Q: What surface does the binder cover? The target is a bacterial type III effector and the binder is a nanobody.

Target: MILEKVHQNKANFAAVIHYIEENYFYNPSSFVNGDQENTADQNQGSAKVFAFAKLNNFSKEDTLKLFAEHYQAVLATPEGTDHNNIRQFMEHGWEGVKFENEVLKKK

Starting nanobody: QLQLVESGGGLVQAGGSLRLSCTASGSYGAAGWFRQGPGKEREFVAVIYVRGGTTYYVDSVKGRFTISRDNAKNTLYLQMNSLKSEDTAVYYCAAIRDRDRLEWDYWGKGTRVTVSS

Backbone model:
Amino acid sequence: MILEKVHQNKANFAAVIHYIEENYFYNPSSFVNGDQENTADQNQGSAKVFAFAKLNNFSKEDTLKLFAEHYQAVLATPEGTDHNNIRQFMEHGWEGVKFENEVLKKK
Amino acid sequence: QLQLVESGGGLVQAGGSLRLSCTASGSYGAAGWFRQGPGKEREFVAVIYVRGGTTYYVDSVKGRFTISRDNAKNTLYLQMNSLKSEDTAVYYCAAIRDRDRLEWDYWGKGTRVTVSS
């Protein structure tokens, strides 16, 4: 459902986060994503997307699409350094993602 | 605190055009437009990133709406063409504090657009 809305450009990143928060309990977690280290108070929107996508067995590509407008901004600026969690996931995929704690628990 | 002030809303017949403006009191990483129609939730419309000028649109407005900036005036625009009754909404200017954030930090108070048949 939410992935279909993102595929149809009917949902932005805030809508993706809202969907996750309505369906899951969230616990902050540190995590590593490629060369990006994230503390439990950094980049937790990315933590939510990656945890949601992992629990639902999303591919690398489908996971990237959940970042909506931010993924498009990254695609348009291949030489940029912003949104490093998106860029690292593009390069390393799921093998580069490690969480310290369980981020999401289904309601 | 960044202040955003929209203008340019009004009444327009279907098929017509309207340009919205949003003047900002300071700098930001990206800015865009959201809208809220009668009885609906607020929805994303378009964004432009200050560096690089990258834009992204919701499909329902793609090809009809154009987001742009005048850097010298620190003003964001939304050119709305081929307007439909479904485009009737309060349009909100919004901004992301810097390009690296995923969240919309600042919001204007909105400008009303009514598209009549």

A: It covers a patch of helices and loops, including target residues N9 to F13, E69 to T77, D82 and H83. Numbering is sequential along each chain, not by an antibody scheme. Every structure and outcome here is computed rather than measured. Each round makes a substitution in the incumbent, the best nanobody so far.

Q: Is a gain, a loss or no change predicted from G52S, in CDR2?

A: A loss. G52 has no steady target contact, and the serine variant cannot be placed confidently, so contacts don't explain the result.

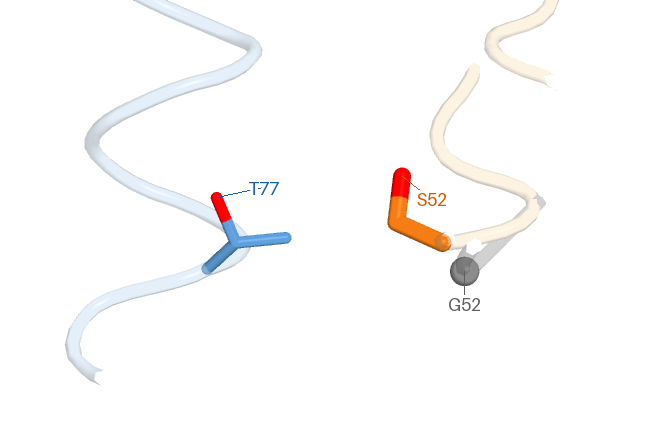
G52S overlaid on the incumbent's pose near target T77, with the old side chain gray, the new one orange and target residues blue. In every panel, a dashed line is a polar contact in that particular model; a bond that most other predictions lack is treated as absent in the text.

Q: Does Y56T, just past CDR2, make a better predicted binder?

A: No, a worse one. Y56 hydrogen-bonds to target N9 and rests against N9, E69 and Q72. The variant has no reliable pose; threonine is probably too short to span those residues.

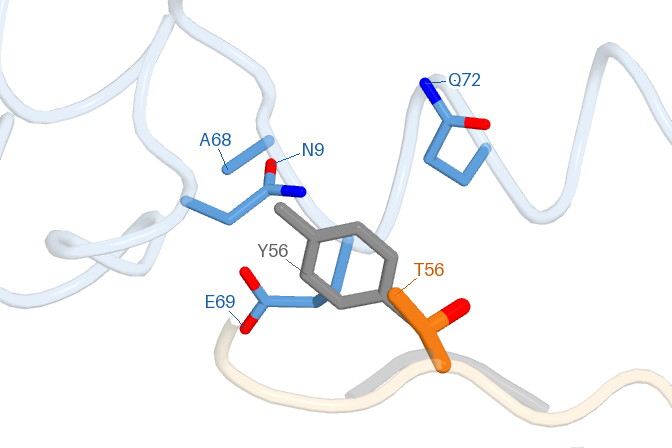
Y56T overlaid on the incumbent's pose, with target N9, A68, E69 and Q72.

Q: Up, down or flat: modelled binding after R99Y, in CDR3?

A: Down. R99 forms a salt bridge with target D82 and hydrogen-bonds to T77 and the A73 backbone, though it lies near the like-charged R87. Tyrosine leaves the pose uncertain, perhaps for want of arginine's charge and flexible reach.

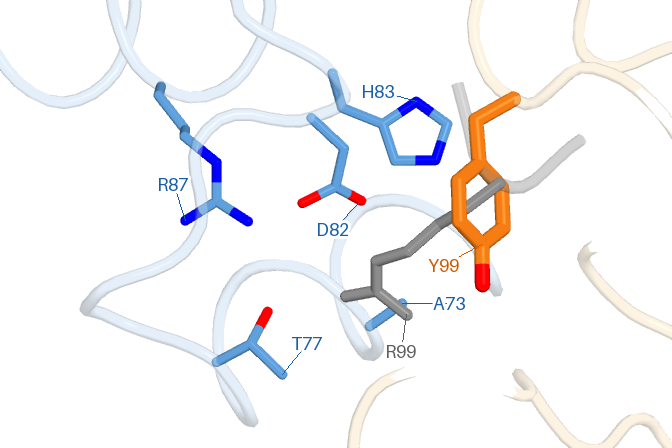
R99Y overlaid on the incumbent's pose, with target A73, T77, D82, H83 and R87.

Q: Does Y49F, at the start of CDR2, help or hurt predicted binding?

A: It hurts. Y49 hydrogen-bonds to target H70 and leans on A73. Phenylalanine lacks the hydroxyl, which may matter in this design, but there is no dependable pose to confirm that.

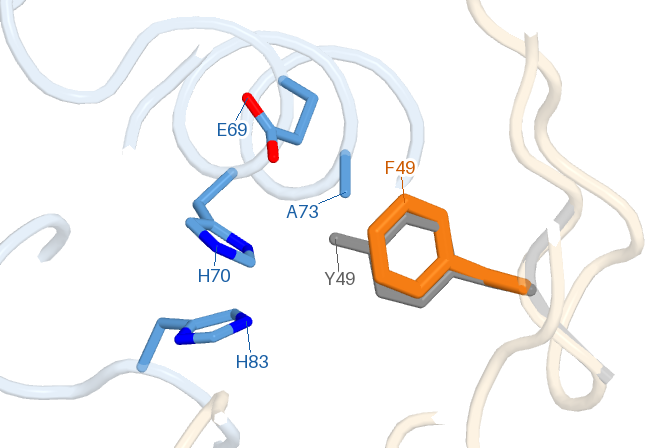
Y49F overlaid on the incumbent's pose, with target E69, H70, A73 and H83.

Q: Is the W104Y variant a weaker or stronger partner?

A: Far stronger, by prediction, and it becomes the incumbent. In CDR3, W104 only grazes target N12 and E69, whereas tyrosine hydrogen-bonds to E69, plausibly suiting that acidic side chain better. Elsewhere, binder Y49 gains packing against target H70, while binder R99 loses its T77 bond, its D82 salt bridge and its unfavorable closeness to R87.

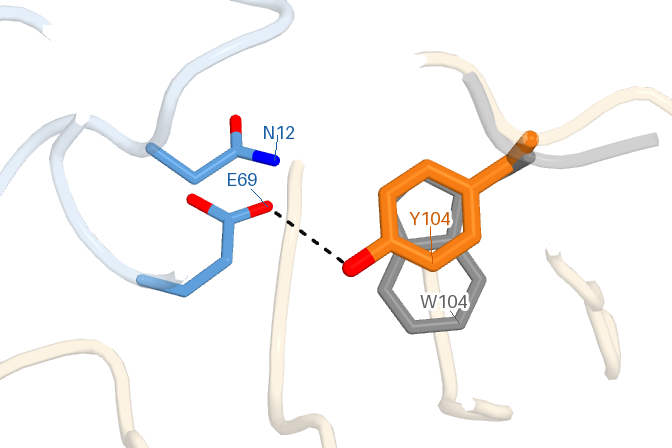
W104Y with target N12 and E69.

Q: Computed gain, loss or no change from I96Y, early in CDR3?

A: A large loss. I96 just brushes target H70, and the variant has no trustworthy pose. The ring may crowd the loop, but so light a contact explains little.

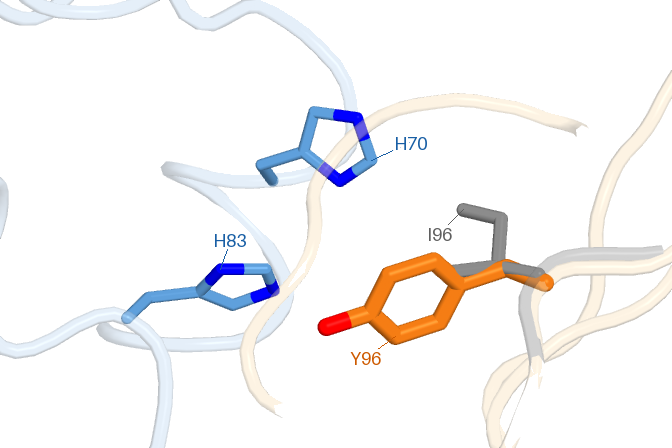
I96Y overlaid on the incumbent's pose, with target H70 and H83.

Q: Does Y49T improve predicted binding?

A: No, it makes it far worse. Y49 now lies against target E69, H70 and A73 and hydrogen-bonds to H70. With threonine the placement is uncertain; a short side chain probably cannot fill the ring's space.

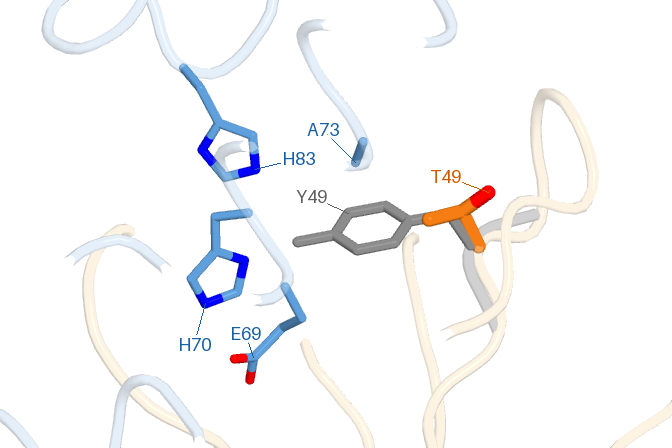
Y49T overlaid on the incumbent's pose, with target E69, H70, A73 and H83.

Q: Up, down or flat: expected binding after T54V, in CDR2?

A: Flat, so T54 stays. These similarly shaped side chains both sit against target A73 and A76, suggesting that threonine's hydroxyl contributes little.

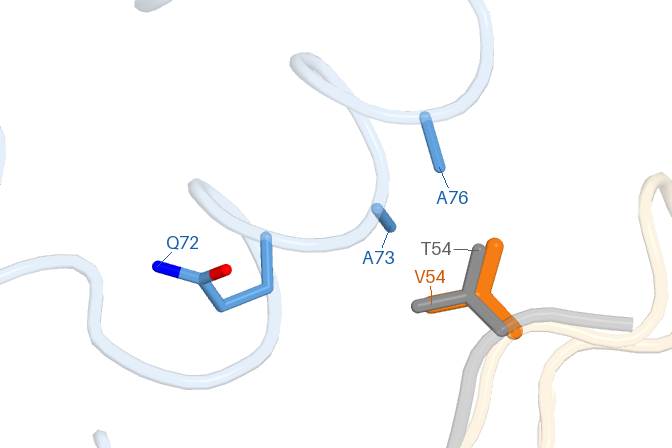
T54V with target Q72, A73 and A76.

Q: Does Y104H help or hurt in the model?

A: It hurts badly. Y104 hydrogen-bonds to target E69, and histidine yields no convincing pose. Since tryptophan also fares worse, tyrosine's particular reach and hydroxyl seem to matter more than a ring alone.

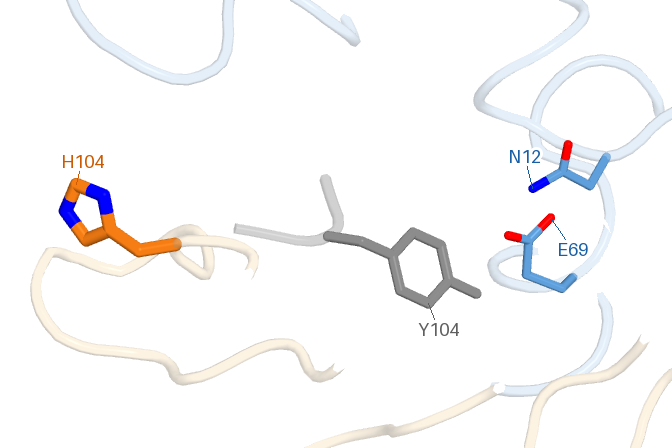
Y104H overlaid on the incumbent's pose, with target N12 and E69.

Q: Is the R51K variant, altered in CDR2, a weaker or stronger partner?

A: Apparently neither, as modelled, so R51 stays. Arginine only skims target T77, and lysine keeps the positive charge without any steady contact, so little changes at the interface.

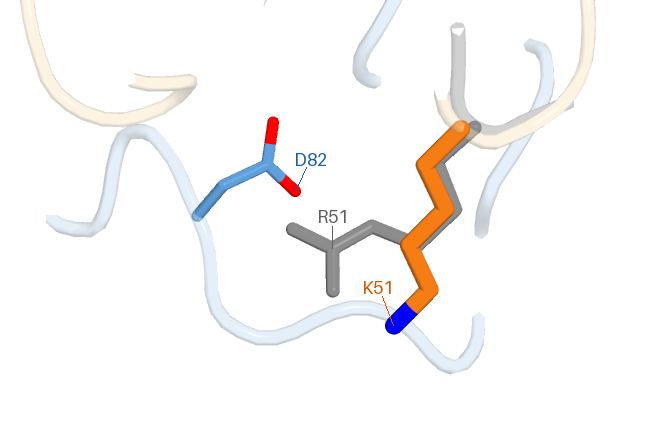
R51K with target D82.

Q: Predicted gain, loss or no change from Y49F, now alongside Y104?

A: Essentially no change, and Y49 stays. The ring still meets target E69, H70 and A73, without the H70 hydrogen bond. Binder Y56 gains contact with target N12, and binder T54 loses A76. The same substitution hurts in the starting design, so Y104 may make this hydroxyl dispensable.

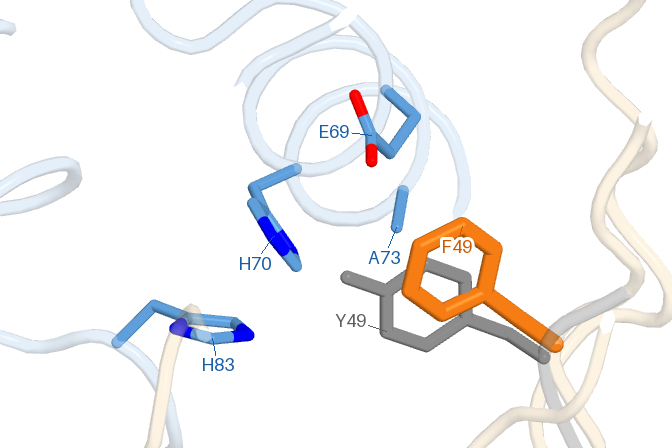
Y49F with target E69, H70, A73 and H83.

Q: Does L102D, in CDR3, make a better predicted binder?

A: No, a far worse one. L102 nestles among target F13, F67, H70 and H83. Aspartate keeps the backbone bond to H70 and adds hydrogen bonds to S46 and H83, but loses packing against F67 and H83, while contacts shift elsewhere too. Burying a charge among these rings probably costs more than the new bonds repay.

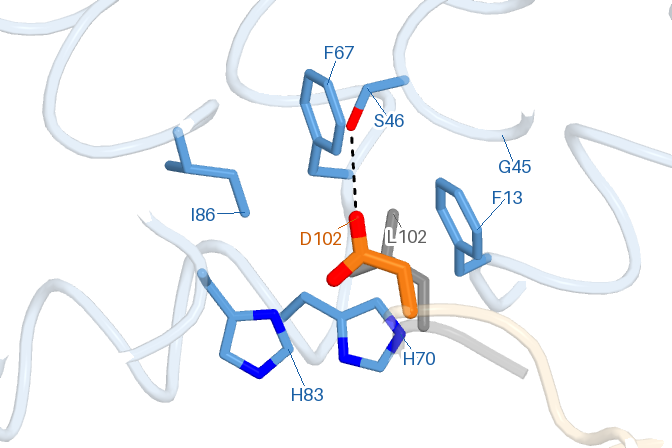
L102D with target F13, S46, F67, H70 and H83.

Q: Up, down or flat: computed binding after T54F?

A: Up, and F54 joins Y104 in the incumbent. Phenylalanine keeps threonine's contacts with target A73 and A76 and adds Q72, so broader coverage of that helix may explain the gain. Binder F34 also picks up target A14, while binder Y49 and Y56 give up some packing.

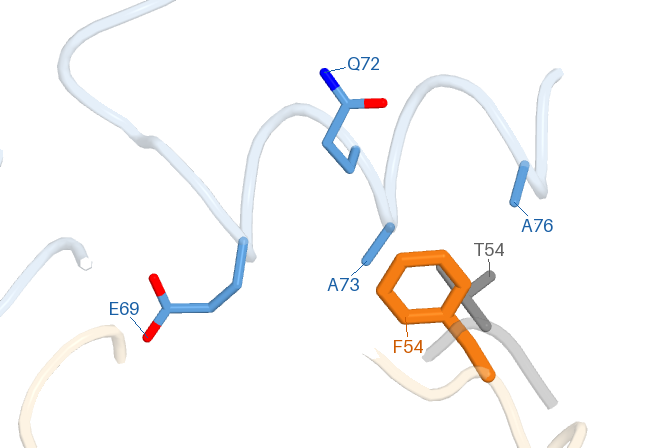
T54F with target E69, Q72, A73 and A76.

Q: Does F54W help or hurt expected binding?

A: It hurts greatly. Both rings lie against target Q72, A73 and A76, so the contacts don't account for it. The bulkier tryptophan may fit less comfortably.

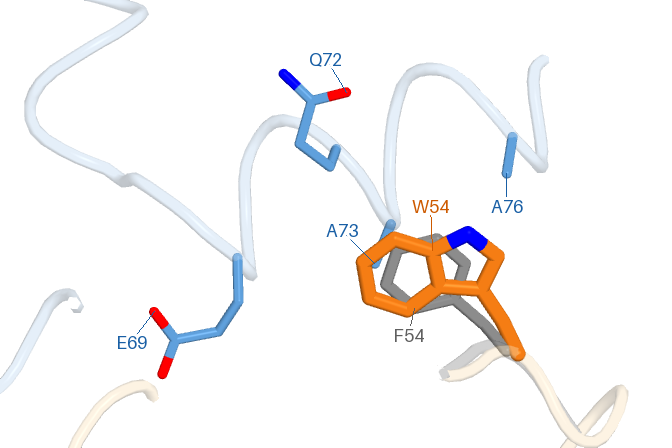
F54W with target E69, Q72, A73 and A76.

Q: Is the Y49A variant a weaker or stronger partner?

A: Far weaker, by prediction. In this incumbent, Y49 hydrogen-bonds to target H70 and H83 and rests on A73. Alanine holds no steady contact, which again suggests a need for the ring.

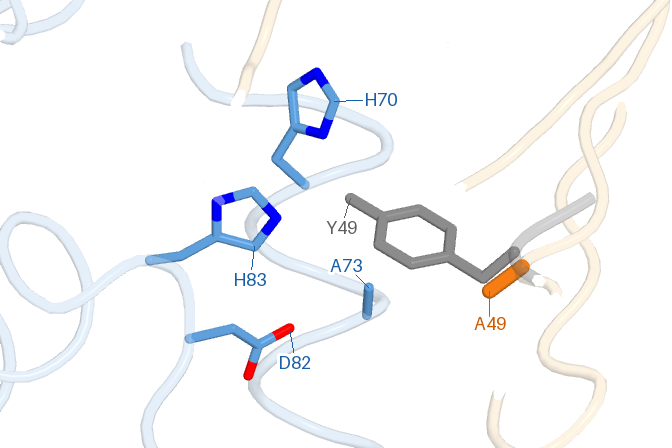
Y49A with target H70, A73, D82 and H83.

Q: Modelled gain, loss or no change from I96E?

A: A large loss. Isoleucine's contact with target H70 is marginal, and glutamate gives no reliable pose. With tyrosine also losing, a compact nonpolar residue may be supporting CDR3's shape, though the contacts cannot show that.

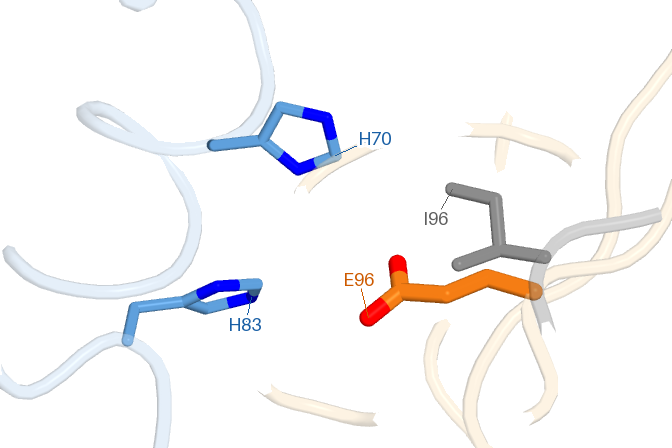
I96E overlaid on the incumbent's pose, with target H70 and H83.

Q: Which design ranks best overall?

A: The one carrying T54F and W104Y. Its modelled interface is confident, and it is predicted to bind far better than the start.

Final nanobody: QLQLVESGGGLVQAGGSLRLSCTASGSYGAAGWFRQGPGKEREFVAVIYVRGGFTYYVDSVKGRFTISRDNAKNTLYLQMNSLKSEDTAVYYCAAIRDRDRLEYDYWGKGTRVTVSS

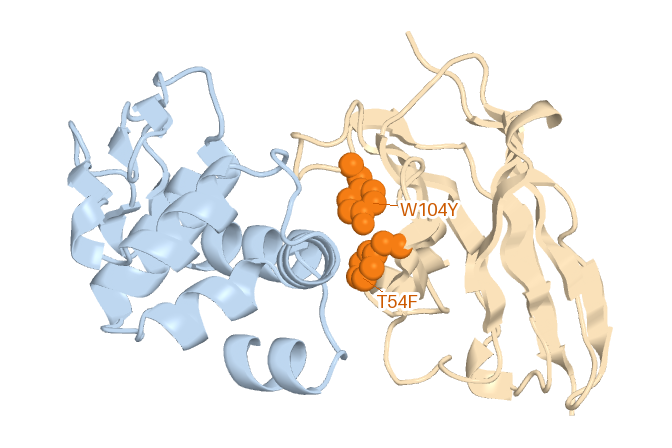
The whole final complex, target pale blue and binder pale orange, with the side chains from T54F and W104Y as orange spheres.

Q: What does this target want from a binder?

A: The predictions favor aromatic side chains along the target's E69 to A76 stretch: tyrosine at binder position 104 to hydrogen-bond with E69, phenylalanine at 54 to cover Q72, A73 and A76, and tyrosine at 56 to link that stretch with N9. Position 49 needs a ring, with phenylalanine matching tyrosine when tried alongside Y104. In CDR3, they also favor leucine at 102 among the target's rings, arginine at 99 beside target D82, and isoleucine at 96.

They disfavor short side chains at binder positions 49 and 56, acidic ones at 96 and 102, and serine at 52. Nor will just any ring do: tryptophan at 54 or 104, histidine at 104 and tyrosine at 96 or 99 are all expected to bind worse.